# Mutations in a nanobody modelled against CdhR

The target was the HTH-type transcriptional regulator CdhR from Amycolatopsis.

Target sequence: MTTFLVSHRHNYWDVLQESVDLVPSRAIREATRLIESRPDHQHSVASLAHAVGVSVRVLERGFRRYLDITPHNYLRDVRLRRARQDLEVSVPDAVTVAEVARRHGFFHFGRFAATYRDRFDEAPSDTLRRAGELFG

Starting nanobody, numbered sequentially along the chain: QVQLVESGGGLVQAGGSLRLSCAASGSISLLNIMGWYRQAPGKQRELVAAIIGGRRTFYADSVKGRFTISRDNAKNTVYLQMNSLKPGDTAVYYCNLLDIQGERGDNYWGQGTQVTVSS

All structures and binding outcomes were computed predictions, not measurements.

## Histidine in place of Arg56, tyrosine in place of Leu98

Binder Arg56 formed a salt bridge and a hydrogen bond with target Asp21 and lay against Leu22 and Arg65, while binder Leu98 touched target Tyr12 and Trp13. The predicted effect of these mutations on binding was unfavorable. The variant could not be placed reliably, though losing the salt bridge may have contributed.

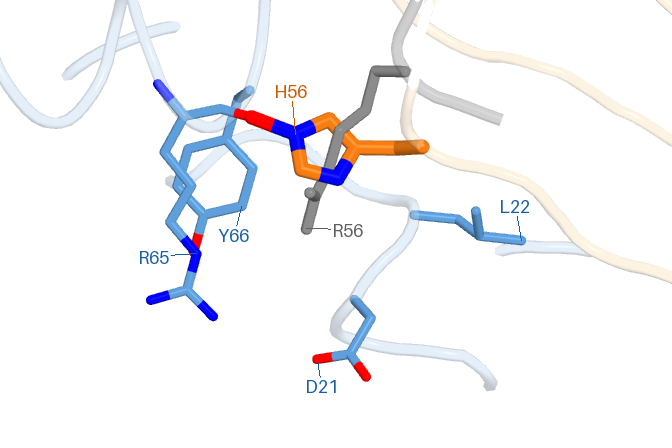
Histidine (orange, new) in place of Arg56 (gray, old), with target Asp21, Leu22 and Arg65 (blue). Each close-up shows one of several predicted models, with close polar atoms joined by dashes; the text follows the consensus of the predictions, so the two can differ.

## Tryptophan in place of Leu30, leucine in place of Thr57

Binder Leu30 rested on target Asp77, and binder Thr57 grazed target Leu22. In silico, affinity declined relative to the incumbent, still the starting design. No dependable binding geometry emerged to show whether either larger side chain was responsible.

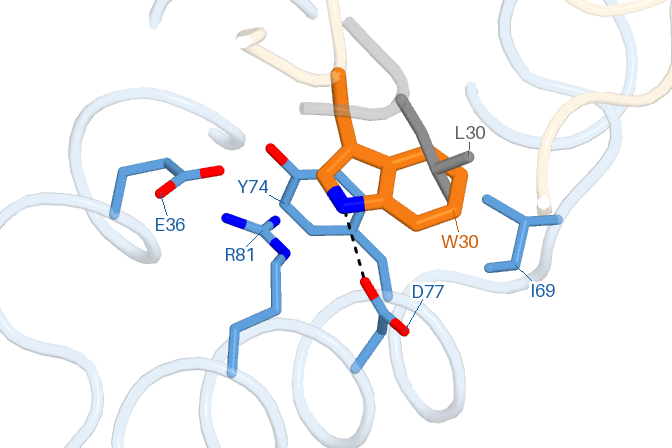
Tryptophan in place of Leu30, with target Ile69, Tyr74 and Asp77.

## Lysine in place of Ile52, phenylalanine in place of Ile100

Binder Ile52 contacted target Leu22, Pro24 and Leu67; binder Ile100 met target Trp13, Pro24 and Arg29. Predicted affinity diminished versus the incumbent. The new contacts were uncertain, but lysine's charge probably suited the nonpolar patch poorly.

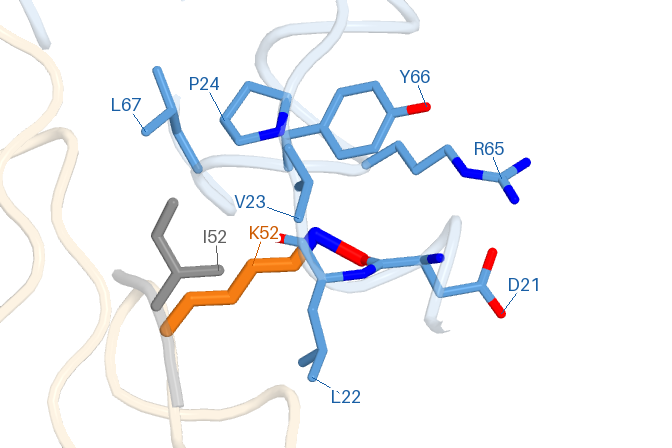
Lysine in place of Ile52, with target Leu22, Pro24 and Leu67.

## Methionine in place of Leu30, leucine in place of Ile33

Binder Leu30 touched target Asp77, and binder Ile33 sat against target Leu16 and Leu22. Computed binding moved downward. Both mutations preserved hydrophobic character, and without a trustworthy arrangement the decline went unexplained.

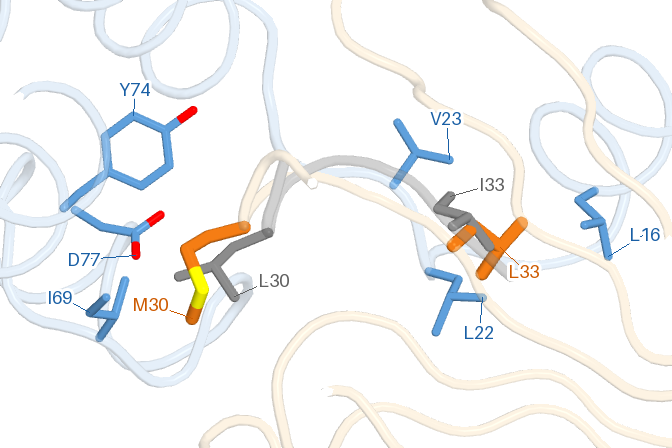
Methionine in place of Leu30 and leucine in place of Ile33, with target Leu16, Leu22 and Asp77.

## Tyrosine in place of Ser29, leucine in place of Ile100

Binder Ser29 only skimmed target Glu36, Tyr74 and Arg81, whereas binder Ile100 pressed against target Trp13, Pro24 and Arg29. The mutations greatly tightened the modelled grip, and this variant became the incumbent.

Binder Tyr29 lay on target Glu36 and hydrogen-bonded to Thr32 and the Arg33 backbone. Binder Leu100 kept target Trp13 and Pro24. The nanobody shifted, bringing its Leu31 onto target Pro24 and Arg29. Tyrosine's longer reach plausibly helped, although neither mutation was tested alone.

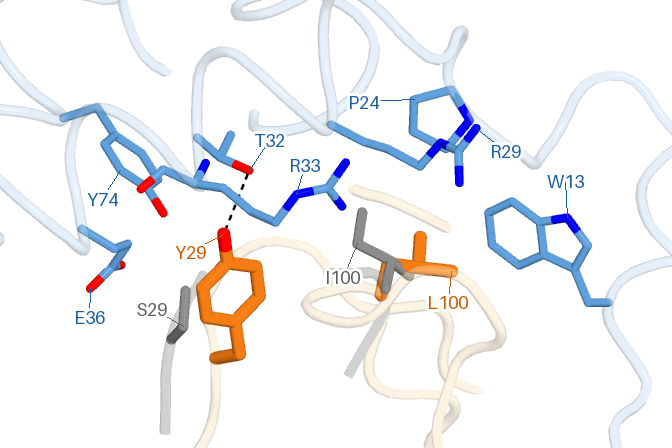
Tyrosine in place of Ser29 and leucine in place of Ile100, with target Trp13, Pro24, Thr32 and Glu36.

## Tyrosine in place of Leu31, serine in place of Phe58

Binder Leu31 nestled among target Pro24, Arg29, Thr32 and Leu67; binder Phe58 covered target Val20 and Leu22. Predicted binding worsened sharply. The complex was poorly defined, but an aromatic ring may have been too bulky at binder position 31.

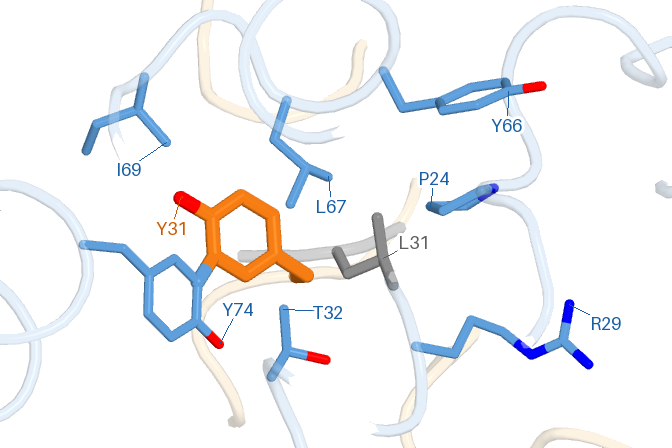
Tyrosine in place of Leu31, with target Pro24, Arg29, Thr32 and Leu67.

## Tryptophan in place of Ile33, isoleucine in place of Arg104

Binder Ile33 contacted target Leu16, Leu22 and Val23, and the backbone of binder Arg104 hydrogen-bonded to target Asn11. The computed verdict on binding was strongly unfavorable. No reliable placement resulted; tryptophan perhaps overfilled the space that isoleucine had occupied.

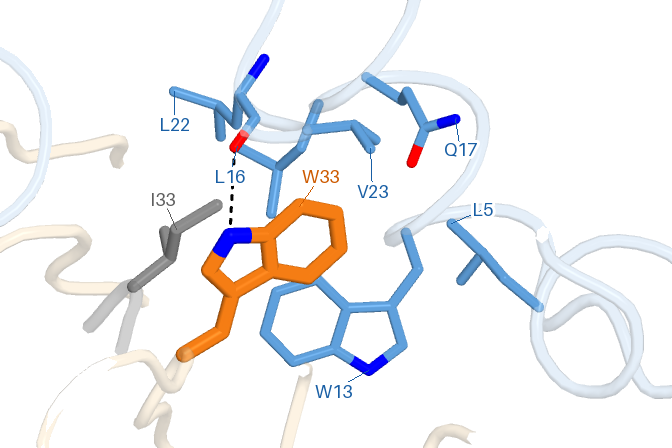
Tryptophan in place of Ile33, with target Leu16, Leu22 and Val23.

## Serine in place of Leu31, isoleucine in place of Leu100

Binder Leu31 touched target Pro24, Arg29, Thr32 and Leu67, and binder Leu100 touched target Trp13 and Pro24. In silico, affinity improved over the incumbent, and both mutations were kept.

In a shifted pose, binder Ser31 still touched target Thr32 and hydrogen-bonded to Glu36 and Tyr74, suggesting that a small hydroxyl side chain suited these polar partners. The restored Ile100 regained target Arg29, adding a backbone hydrogen bond. Binder Tyr29 traded its earlier hydrogen bonds for packing against target Val78 and Arg81.

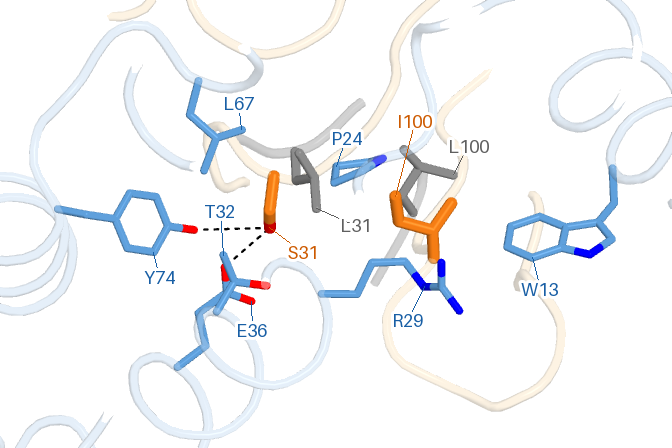
Serine in place of Leu31 and isoleucine in place of Leu100, with target Arg29, Thr32, Glu36 and Tyr74.

## Serine in place of Phe58, asparagine in place of Gln101

Binder Phe58 lay over target Val20 and Leu22; binder Gln101 hydrogen-bonded to target Thr32 and Glu36 and touched Arg33. Predicted affinity rose, making this variant the incumbent.

Binder Ser58 retained target Leu22 and hydrogen-bonded to Asp21, while binder Asn101 preserved glutamine's contacts with a shorter side chain. The nanobody moved again, and its Arg56 lost the salt bridge to target Asp21. Either the new hydrogen bond or the less flexible amide could have helped.

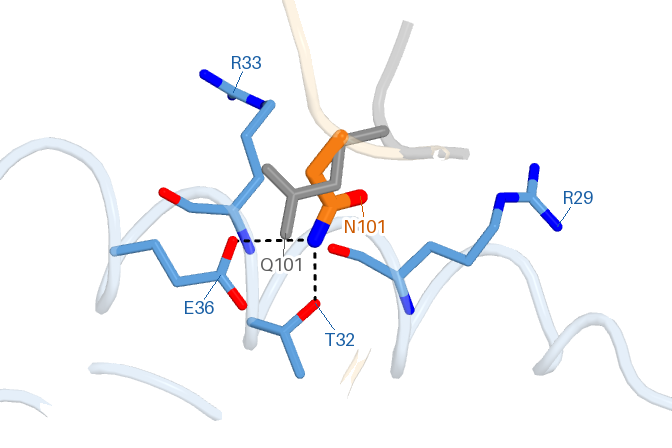
Asparagine in place of Gln101, with target Thr32, Arg33 and Glu36.

## Glycine in place of Tyr29, arginine in place of Ser58

Binder Tyr29 leaned on target Glu36, Val78 and Arg81 and hydrogen-bonded to Arg82; binder Ser58 engaged target Asp21 and Leu22. The predicted direction of binding was downward.

Binder Gly29 scarcely reached the target, while Arg58 kept target Leu22 and hydrogen-bonded to the Glu18 backbone. Binder Ser31 also lost its bond to target Glu36. Removing the aromatic ring was a likely cost.

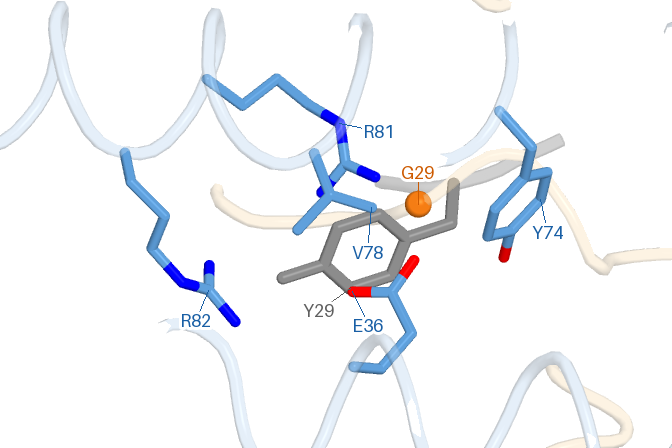
Glycine in place of Tyr29, with target Glu36, Val78, Arg81 and Arg82.

## Glutamate in place of Ile33, valine in place of Gly53

Binder Ile33 contacted target Ser19 and Leu22, and binder Gly53 brushed target Tyr66 and Leu67. The modelled grip loosened greatly, with no credible pose. A charge beside target Leu22, or crowding where glycine had been, might have been responsible.

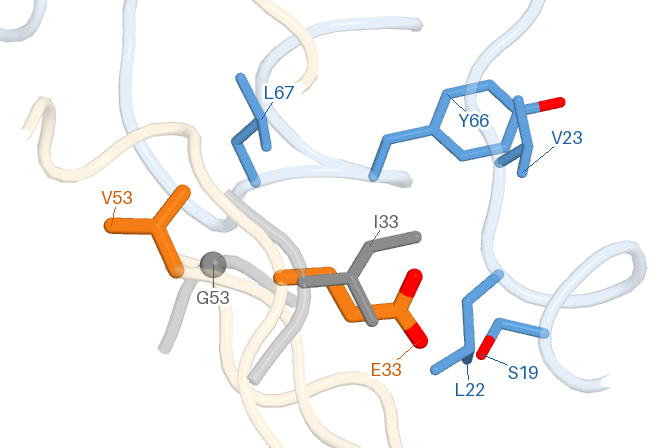
Glutamate in place of Ile33 and valine in place of Gly53, laid onto the incumbent's pose, with target Ser19, Leu22, Tyr66 and Leu67.

## Aspartate in place of Ile28, tryptophan in place of Gly105

Binder Ile28 hydrogen-bonded through its backbone to target Arg81, and binder Gly105 grazed target Tyr12. Computed binding worsened markedly. No contacts could be trusted to explain this, though either mutation could have distorted its loop.

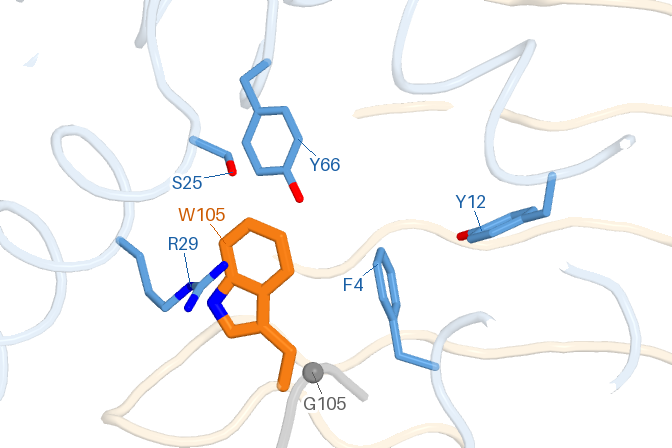
Tryptophan in place of Gly105, with target Phe4, Tyr12 and Arg29.

## Leucine in place of Ser27, threonine in place of Ser31

Binder Ser27 hardly reached target Gln85; binder Ser31 touched target Thr32 and hydrogen-bonded to Glu36 and Tyr74. The prediction for binding was favorable, and both mutations were carried forward.

Binder Leu27 lay along target Arg81, Arg82 and Gln85. Binder Thr31 kept serine's contacts and added target Leu67. Both mutations appeared to add nonpolar packing, but their contributions could not be separated.

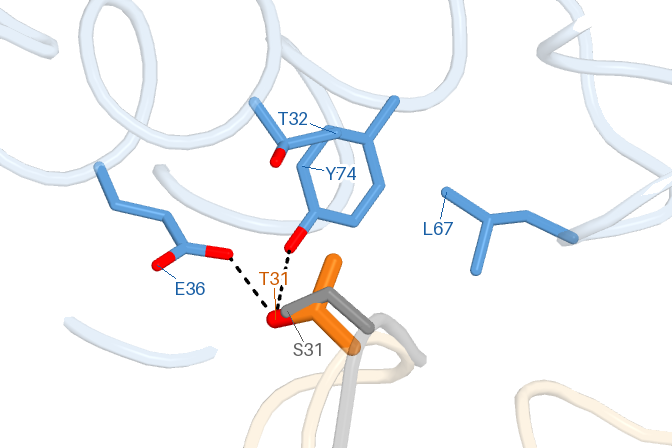
Threonine in place of Ser31, with target Thr32, Glu36, Leu67 and Tyr74.

## Serine in place of Leu27, proline in place of Thr31

Binder Leu27 contacted target Arg81, Arg82 and Gln85, while binder Thr31 engaged target Thr32, Glu36, Leu67 and Tyr74. In silico, affinity fell far below the incumbent's, and the placement became uncertain. Because serine at 27 had been tolerated earlier, proline was the likelier cause, lacking a hydroxyl and constraining the backbone.

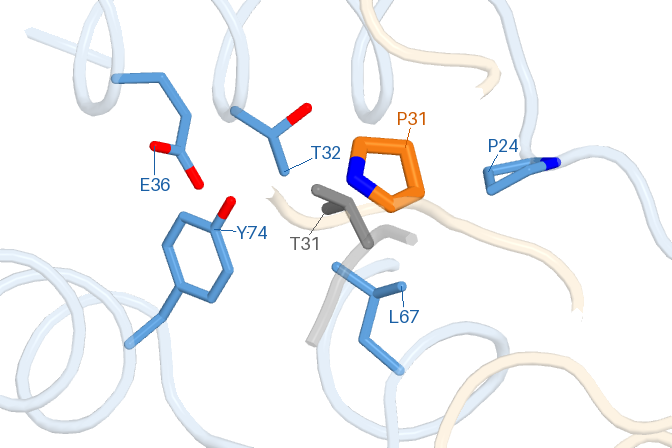
Proline in place of Thr31, with target Thr32, Glu36 and Tyr74.

## Leucine in place of Gly26, tryptophan in place of Asn107

Binder Gly26 brushed target Gln85, and binder Asn107 had no persistent target contact. Predicted affinity diminished greatly versus the incumbent.

Binder Trp107 reached target Tyr12 and Trp13, but binder Leu26 found no lasting partner. Binder Leu27 lost target Arg82, and binder Ala74 lost its backbone bond to target Arg84. Replacing the flexible glycine may have disturbed CDR1, outweighing the added aromatic contacts.

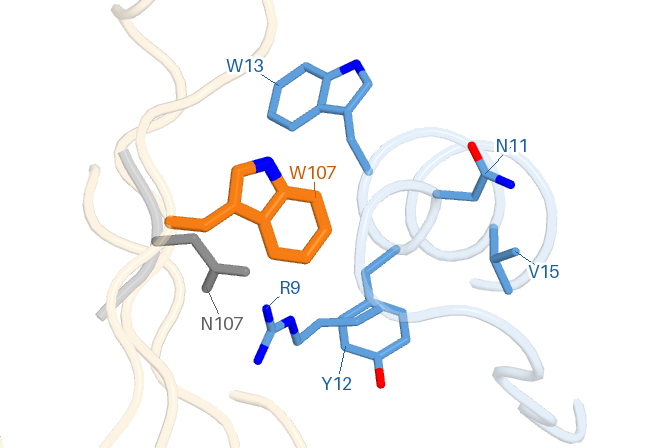
Tryptophan in place of Asn107, with target Tyr12 and Trp13.

## The resulting design and what the predictions favored

The best design carried leucine in place of Ser27, tyrosine in place of Ser29, threonine in place of Leu31, serine in place of Phe58 and asparagine in place of Gln101. Its predicted binding far exceeded the starting design's, and its interface was modelled with confidence.

Final sequence: QVQLVESGGGLVQAGGSLRLSCAASGLIYLTNIMGWYRQAPGKQRELVAAIIGGRRTSYADSVKGRFTISRDNAKNTVYLQMNSLKPGDTAVYYCNLLDINGERGDNYWGQGTQVTVSS

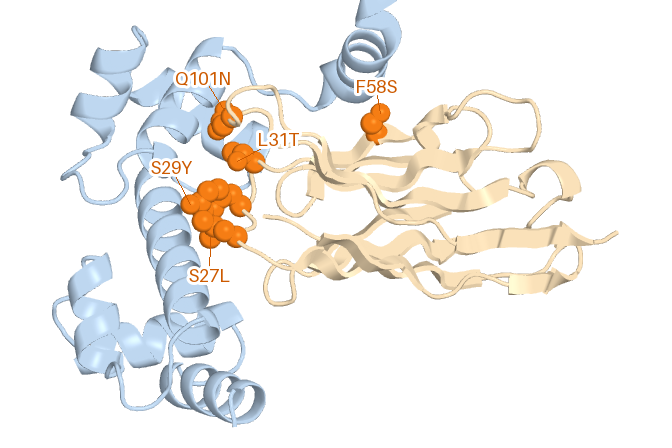
The final complex, with the target pale blue, the binder pale orange and side chains differing from the start as orange spheres.

The predictions favored a CDR1 fitted against the target's helices: leucine at 27 and tyrosine at 29 along target Arg81 and Arg82, and a small hydroxyl side chain at 31 for target Glu36 and Tyr74. Binder isoleucines at 33, 52 and 100 covered the nonpolar surface formed by target Leu22, Pro24 and Leu67. An amide at binder 101 bonded to target Thr32 and Glu36, binder Arg55 paired with target Asp68, and serine sufficed at binder 58.

Since mutations came in pairs, the warnings remained inferences. The predictions disfavored charge at binder positions 33 and 52, large rings at 31 and 33, proline at 31, glycine at 29, and larger residues in place of Gly26, Gly53 or Gly105.